Refining a minibinder against enterobactin synthase component D

Enterobactin synthase component D, from Gammaproteobacteria, is an enzyme that helps make the iron scavenger enterobactin. The site addressed here spanned helices, strands and loops, and mixed hydrophobic side chains with charged ones of both signs.

Target sequence: MLTDIIPEGVLWKVAEDWMWNTPVCDAEEALVTKAVDKRKREFRAGRHCAHALFDEAGISCSALLKGKQREPNWPDGWVGSISHSNGLCVVAIAPKAAYLSIGLDVEQATPLGEDIINLICSPAEQDQITRLQLTAGQKLASIPLSKVIFSAKESVHKTYFPLNYHTLDFLDARIDLLHDHFRFEATITKPEPNPRHPLQRLHGRFCMKESFVATFIALDAATAGTENQ

Starting minibinder, 90 residues: MKIELKDRKLKISLENEEEKEKVLKALARAYYEYEYGNSNPSDELIEDFVENPEEYLGKEAIIDKKKIEIDLPDGEVVFYELPELLFKYL

Co-folded model of the target and the binder:
């Protein structure tokens, strides 16, 4: 399903139907005691998927808990990302030795509304969408590029936050789509002062499958300390 | 009225109580459509939301005379698509 955007060395799983409605362990269930039913189901799907991946990787982790900003506390030596959208949940994990951080996002394949697009996409990014729709032909004809840019910015956040513990706003990054290979570059244009891990540029891939778009960023551990300084 | 996406929050600046009520009613409709697939909630359901918005939007939401601020979901909050649905019902 997401093989086109997720590199080798990353384990990933789509939640199975039973995972949405089956309680997880007591420590994990305590995190969502007061949540509405939809959020409980999404949480359970993500945690069951994560535990399946832990079993596959031989990782001993009885409960995947949260940090202060609701980020999952991935097991030592591992990075991960969880994303869910309208009946789809995907989890990815990777060894920290291979990838310093990863970001995964899945979204419904519908363009952003005209009222919301200005809050998420810069004028330059909107001009890019128009140019690509005119020049890229059938490769991009049915892909909602505004949603791809939104999803890419969500993947940027998921990649950036665990390294810097700082939230980038949607307009603090610029997404350039490289449609020939279904890739994108994200440029961090407004980082915080003195970031813990300075990053100027991230690279990702996007795809459309069935009714979903997905984006993925993998920050290679070998290049993270030198390429973006 | 001014609507922003900033600091992973939906931020709505309000000029008066009429705008606040209008926004809360729109949020109620967005909530029921998103959570339950109910695009036509009863007046009673809408009024319960408007009178008790923190029970639906979470204790971290800021709701006062001048503003409404709601955490955007990061996989954990019900209203991830909230801004699009809010505009639909405003």
């Amino acid at each position: 399903m997401l093989t086109d955007i997720i590199p080798e060395g990353v384990l990933w799983k789509v939640a199975e139907d039973w995972m949405w409605n089956t309680p997880v362990c007591d420590a994990e269930e305590a995190l969502v005691t007061k949540a509405v039913d939809k959020r409980k189901r999404e949480f359970r799907a993500g945690r069951h998927c994560a535990h399946a991946l832990f079993d596959e990787a031989g990782i001993s982790c009885s409960a995947l808990l949260k940090g202060k900003q609701r980020e999952p506390n991935w097991p030592d030596g591992w990075v991960g990302s969880i994303s869910h959208s309208n009946g789809l949940c995907v989890v990815a994990i990777a060894p920290k030795a291979a990838y310093l951080s990863i970001g995964l996002d899945v979204e419904q394949a519908t363009p952003l509304g005209e009222d919301i697009i200005n809050l998420i996409c810069s004028p330059a990014e909107q001009d890019q969408i128009t140019r690509l729709q005119l020049t890229a032909g059938q490769k991009l004809a049915s892909i909602p590029l505004s949603k791809v840019i939104f999803s890419a910015k969500e993947s940027v956040h998921k990649t950036y936050f665990p390294l810097n513990y700082h939230t980038l706003d949607f307009l603090d990054a610029r997404i350039d789509l490289l449609h020939d290979h279904f890739r994108f570059e994200a440029t961090i244009t407004k980082p915080e002062p003195n970031p813990r891990h300075p990053l100027q540029r991230l690279h990702g891939r996007f795809c459309m499958k069935e009714s979903f778009v997905a984006t993925f960023i993998a920050l290679d551990a070998a290049t993270a300390g030198t390429e973006n300084q | 009225m001014k609507i922003e996406l900033k600091d992973r929050k939906l931020k709505i600046s309000l000029e008066n109580e009429e705008e606040k009520e209008k926004v809360l009613k729109a949020l109620a409709r967005a909530y029921y459509e998103y959570e339950y697939g109910n695009s036509n909630p009863s007046d009673e359901l809408i009024e319960d939301f408007v009178e008790n918005p923190e029970e639906y939007l979470g204790k971290e939401a800021i709701i006062d005379k001048k503003k409404i601020e709601i955490d955007l979901p990061d996989g954990e909050v019900v209203f991830y698509e909230l801004p699009e649905l809010l505009f639909k019902y405003l």

In the starting model, the binder's Leu5, Tyr80 and Phe87 lay along a surface that included the target's Leu119, Ile120, Phe150 and Phe170. The binder's first helix sat beside target Val36 and Lys38, while salt bridges reached target Lys66, Arg70 and Glu154.

Each trial changed the best design so far, called the working design, and was compared with it. All structures and effects on binding were computed, and none has been tested by experiment.

Trial 1. Changing Tyr34 to Phe, in the binder's first helix, left predicted binding essentially unchanged. The tyrosine had hydrogen bonded to target Lys38. Phenylalanine made a backbone hydrogen bond to that lysine and rested against target Arg39, suggesting that the hydroxyl was dispensable. The starting sequence remained the working design.

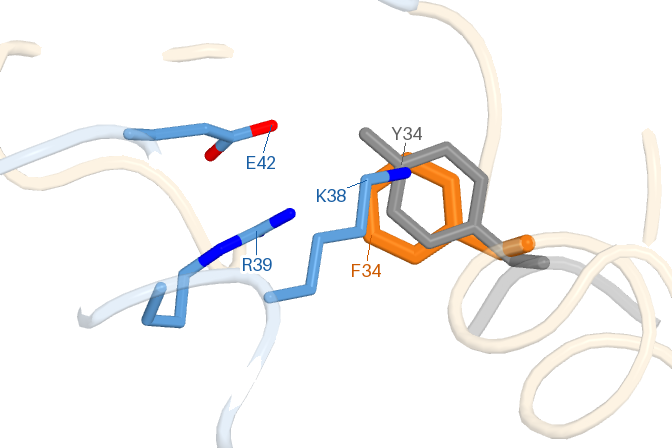
Tyr34 to Phe beside target Lys38, Arg39 and Glu42, with the old side chain in gray, the new one in orange and target residues in blue. These views use one predicted model apiece and draw its polar contacts as dashes; the text follows the consensus of the predictions, so the two can differ.

Trial 2. With Glu76 changed to Arg in a loop and Phe87 to His in the fourth helix, the modelled interface deteriorated sharply. The binder could no longer be placed reliably. Glu76 had formed a salt bridge with target Lys66, and Phe87 had covered target Asp115 and Leu119, so the reversed charge, the more polar ring or both could have been responsible. Neither change was kept.

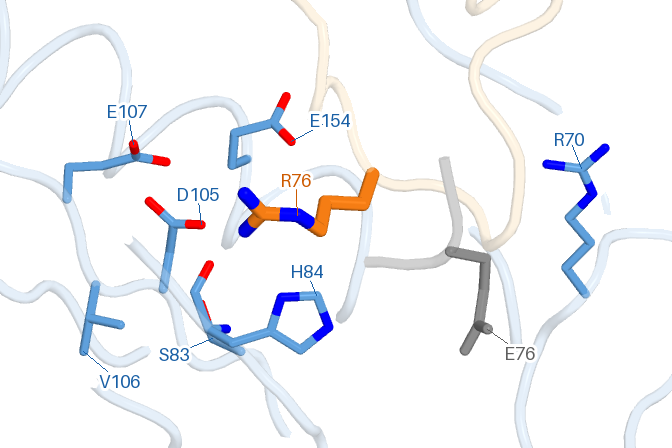
Glu76 to Arg, with the variant laid onto the earlier pose, near target Arg70, His84, Glu107 and Glu154.

Trial 3. Tyr34 to Phe was paired with Tyr80 to His, in the fourth helix, and predicted affinity rose. Phe34 behaved as it had when neutral on its own, which pointed to His80 as the source of the gain. Histidine stayed against target Glu107 and Phe150 but lacked the tyrosine's hydrogen bond to Glu107. A smaller side chain may have suited this spot enough to outweigh that loss. Both changes entered the working design.

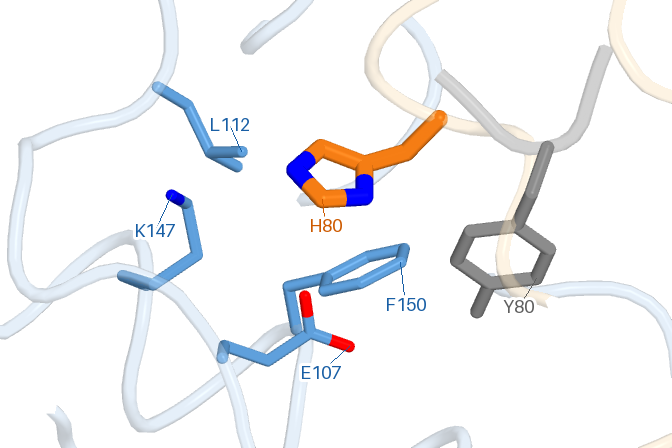
Tyr80 to His, with the old binder laid onto the new pose, among target Glu107, Leu112, Lys147 and Phe150.

Trial 4. Changing loop residue Phe79 to Leu and Phe87 to Pro sent computed binding down steeply. Position 79 only grazed target Arg39 with either side chain. Phe87 had by now spanned target Asp115, Ile116 and Leu119, whereas proline reached only Asp115 and may also have distorted the helix. The binder's Glu84 gained a salt bridge with target Lys147 but lost its contacts with Gly113 and Ile116. The variant was discarded.

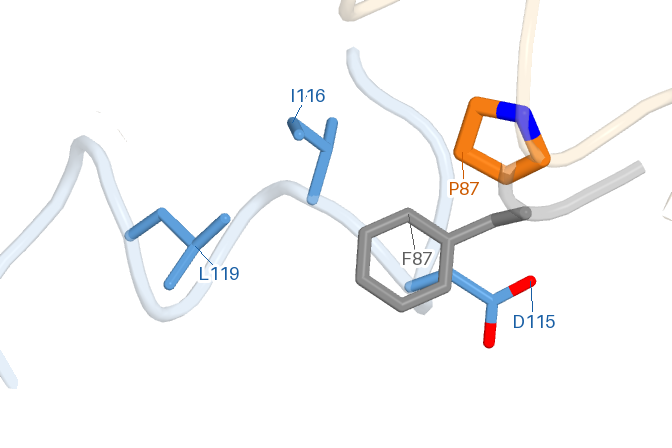
Phe87 to Pro beside target Asp115, Ile116 and Leu119.

Trial 5. Phe34 to Trp, on its own, was predicted to be deleterious. The larger ring hardly met target Lys38, and both the backbone hydrogen bond to it and the packing against Arg39 disappeared. A new contact between binder Val78 and target Glu107 apparently did not compensate, and Phe34 stayed.

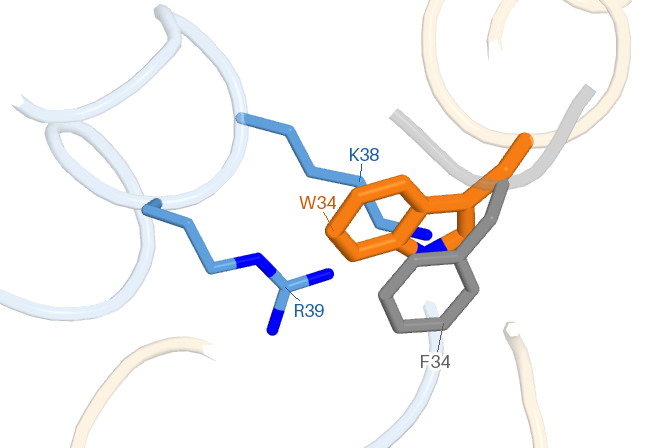
Phe34 to Trp next to target Lys38 and Arg39.

Trial 6. Arg8 to Tyr, Asp74 to Gln and Phe87 to Asn together greatly reduced predicted binding, leaving no trustworthy bound arrangement. The two loop changes removed the charges behind salt bridges from Arg8 to target Glu154 and from Asp74 to target Lys66. The third put a small polar group where a ring had covered target Ile116 and Leu119. Their effects could not be separated, and all were dropped.

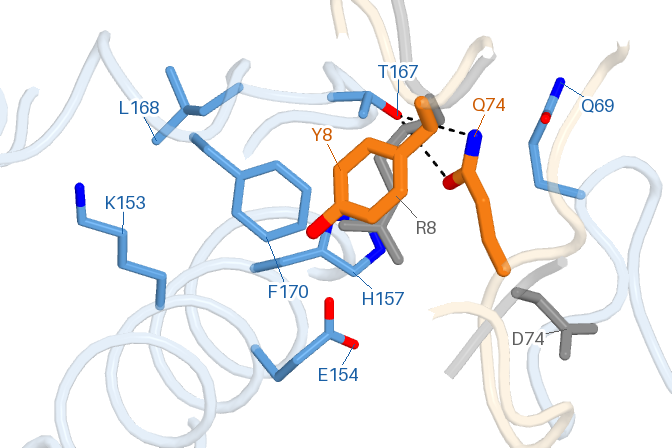
Arg8 to Tyr and Asp74 to Gln, with target residues including Gln69, Glu154, His157 and Thr167.

Trial 7. When Phe87 alone was changed to Lys, predicted affinity fell sharply. The binder's position on the target again became uncertain. A flexible, charged side chain was probably a poor cover for target Ile116 and Leu119, even with Asp115 nearby as a possible partner. The working design kept its phenylalanine.

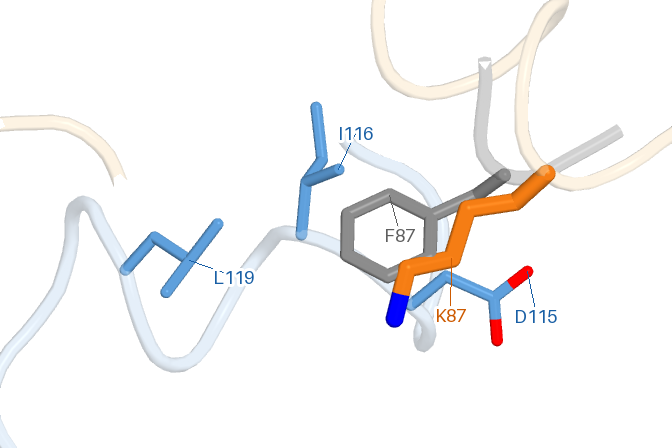
Phe87 to Lys with target Asp115, Ile116 and Leu119.

Trial 8. Lys6 to Tyr in the first strand came with Phe34 to Glu and Glu35 to Ala in the first helix, and the modelled interface deteriorated. Tyr6 still touched target Asp169 but could not form the lysine's salt bridge. Glu34 merely brushed target Lys38, while Ala35 kept contact with target Val36 without the former salt bridge to Arg39. Binder Tyr36 also came away from Val36. No single loss could be blamed, and the set was rejected.

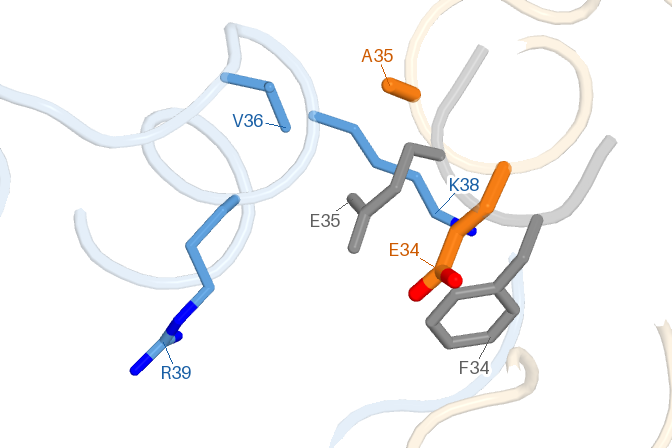
Glu35 to Ala and Phe34 to Glu near target Val36, Lys38 and Arg39.

Trial 9. Phe34 to Trp, Val78 to Asn and His80 to Leu were made together, and computed binding went up. In the loop, Val78 had scarcely reached target Glu154, whereas Asn78 hydrogen bonded to target Glu107. Leu80 left Glu107 and settled against target Ile116, Lys147 and Phe150, and binder Phe79 gained packing against target Phe150 and Phe170. Trp34 retained the phenylalanine's contacts this time. Some interactions were lost, including the salt bridge from binder Lys6 to target Asp169. Because Trp34 alone had been unfavorable, the gain plausibly came from positions 78 and 80, with an amide serving the glutamate and a leucine covering the hydrophobic surface. All three changes were carried forward.

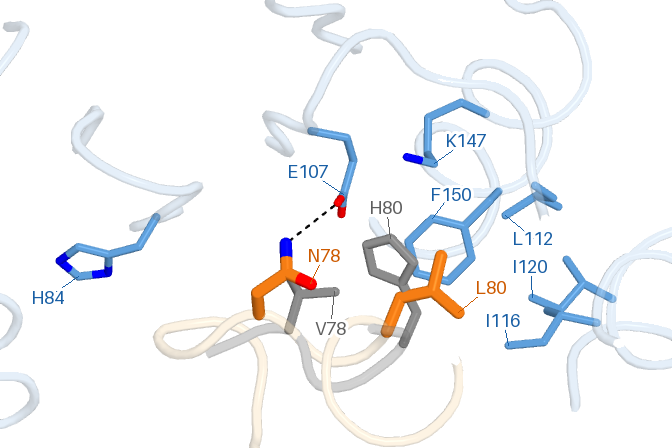
His80 to Leu and Val78 to Asn among target residues including His84, Glu107, Ile116, Lys147 and Phe150.

Trial 10. Changing Leu80 to Tyr, the starting residue, was predicted to be strongly deleterious. Tyrosine kept the leucine's target partners and added Leu112, so its contacts did not explain the result. Elsewhere, binder Glu76 shifted its packing from target Pro72 to His84, and binder Lys59 approached the like-charged target Lys34. The bulkier ring may have nudged the binder into a poorer fit. Leu80 was retained.

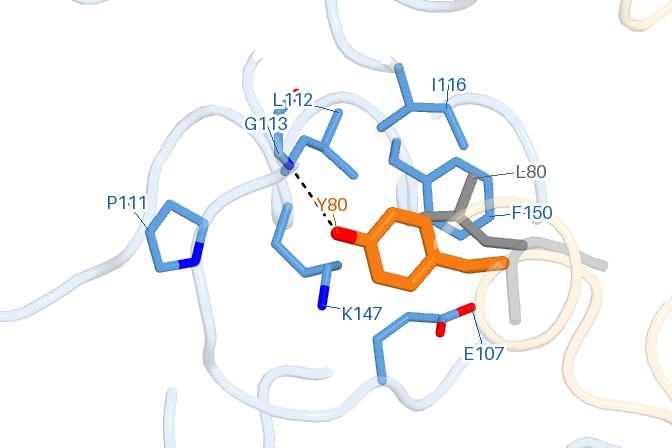
Leu80 to Tyr near target Glu107, Leu112, Ile116, Lys147 and Phe150.

Trial 11. After Tyr36 was changed to Phe and Phe87 to Leu, predicted binding was reduced. Position 36, in the first helix, lay against target Val36 with either ring. Leu87 touched target Asp115 and Ile116 but missed Leu119, and binder Leu80 lost contact with target Lys147. This suggested that position 87 needed reach as well as hydrophobicity, although that change was not isolated. The pair was set aside.

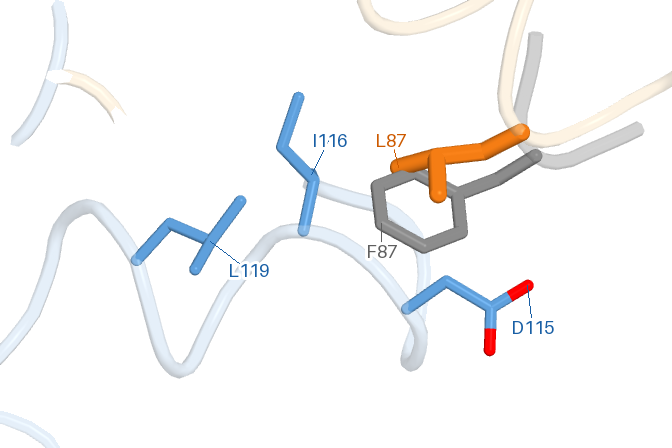
Phe87 to Leu beside target Asp115, Ile116 and Leu119.

Trial 12. Glu76 to Thr, combined with Phe87 to His, made predicted affinity fall a long way. Threonine preserved the contact with target Ile82 and the backbone hydrogen bond to His84, but lost the glutamate's packing against Pro72 and its salt bridge, which by now went to Arg47. His87, like leucine, missed target Leu119, and binder Leu80 again parted from target Lys147. A restored salt bridge between binder Lys6 and target Asp169 did not offset this, and the working design stood.

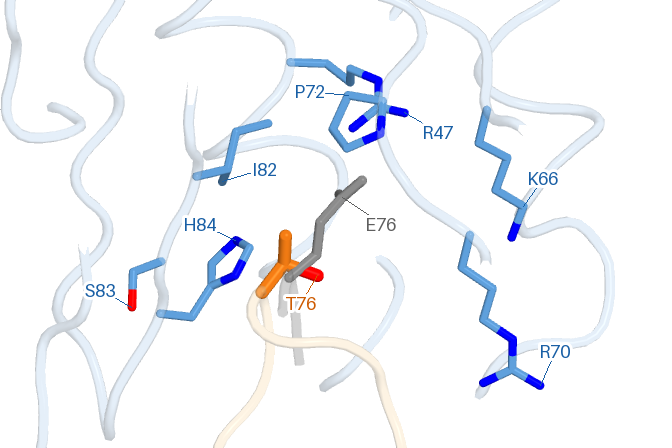
Glu76 to Thr with target residues including Arg47, Pro72, Ile82 and His84.

Trial 13. With Leu5 changed to Lys in the first strand, the modelled interface deteriorated severely, and no dependable binding mode emerged. Leucine had nestled among target Leu119, Ile120 and Phe170, where burying a charge would likely be costly. Leu5 stayed.

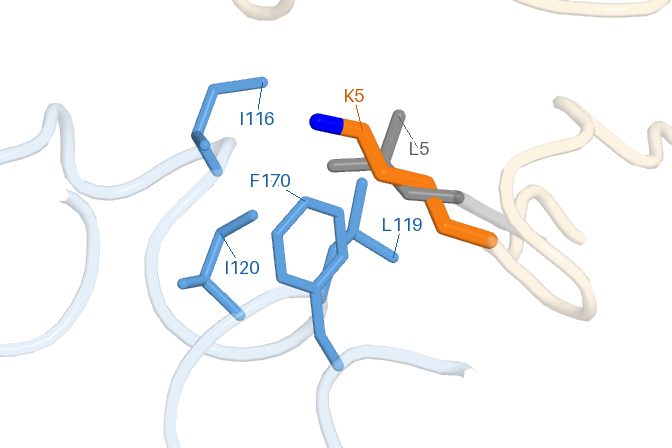
Leu5 to Lys near target Ile116, Leu119, Ile120 and Phe170.

Trial 14. Glu35 to Leu was predicted to be beneficial. The glutamate had touched target Val36 and formed a salt bridge with Arg39, while leucine contacted only Val36. Exposed salt bridges often contribute little because water competes for both charges, so a better hydrophobic match to the valine may have been worth more. Leu35 joined the working design.

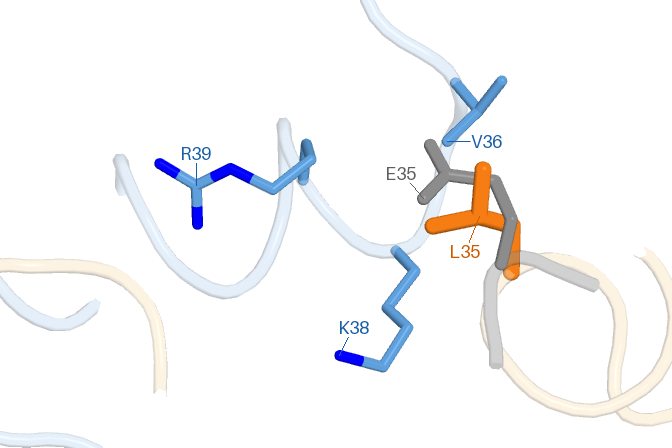
Glu35 to Leu beside target Val36, Lys38 and Arg39.

Trial 15. Changing Trp34 to Tyr, Leu35 to Ala and loop residue Val77 to Gly was predicted to be roughly neutral. Tyr34 leaned on target Lys38, which the tryptophan by then only skimmed, and Ala35 still met target Val36. Gly77 gave up the valine's contact with target Arg39. Binder Asn78 also lost hydrogen bonds to target His84 and Glu107, and Leu80 lost target Lys147. The contacts did not explain why these losses cost so little. The changes were not adopted.

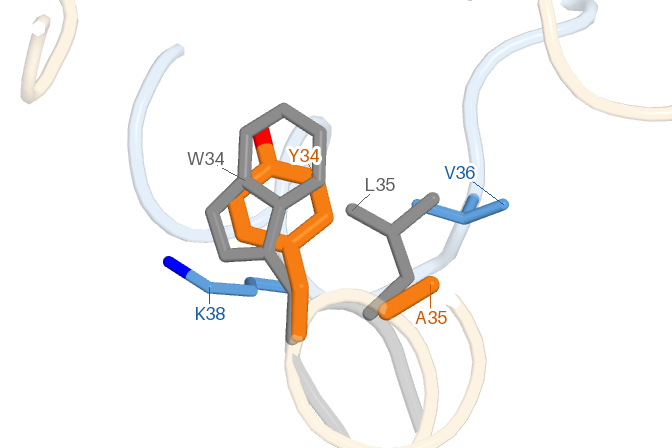
Leu35 to Ala and Trp34 to Tyr next to target Val36 and Lys38.

The best design overall came from trial 14, with predicted binding greatly improved over the start. Its net changes were Tyr34 to Trp, Glu35 to Leu, Val78 to Asn and Tyr80 to Leu, and its interface was modelled with confidence.

Final sequence: MKIELKDRKLKISLENEEEKEKVLKALARAYYEWLYGNSNPSDELIEDFVENPEEYLGKEAIIDKKKIEIDLPDGEVNFLELPELLFKYL

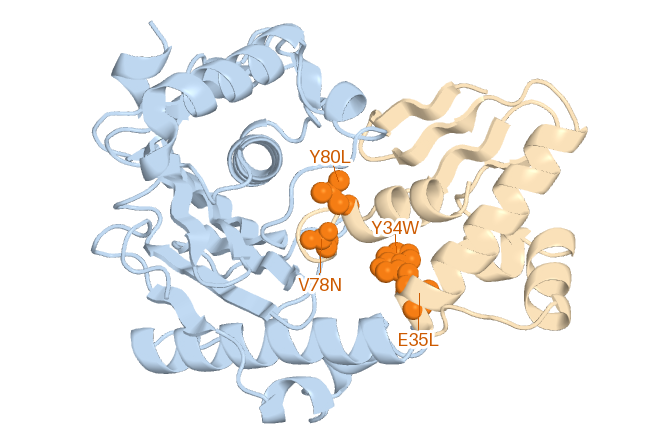
The whole final complex, with the target in pale blue, the binder in pale orange and side chains that differ from the start as orange spheres.

For this target, the predictions favored well-fitted hydrophobic cover for Ile116, Leu119, Ile120, Phe150 and Phe170. The binder supplied it through Leu5, Phe79, Leu80 and Phe87. Size appeared to matter: leucine did far better than tyrosine at position 80, and every variant that replaced Phe87 fared worse, although only lysine was tried there alone. In the first helix, leucine was preferred to glutamate at position 35, facing target Val36, while position 34 accepted different aromatic rings depending on the accompanying changes.

Around that core, the favored design paired binder Arg8 with target Glu154, acidic Glu76 with target Arg47, and the Asn78 amide with target Glu107, though none of these was tested separately. The predictions argued most clearly against lysine at positions 5 and 87 and tyrosine at 80, and more tentatively against proline in the fourth helix or losing the charges at 8 and 76.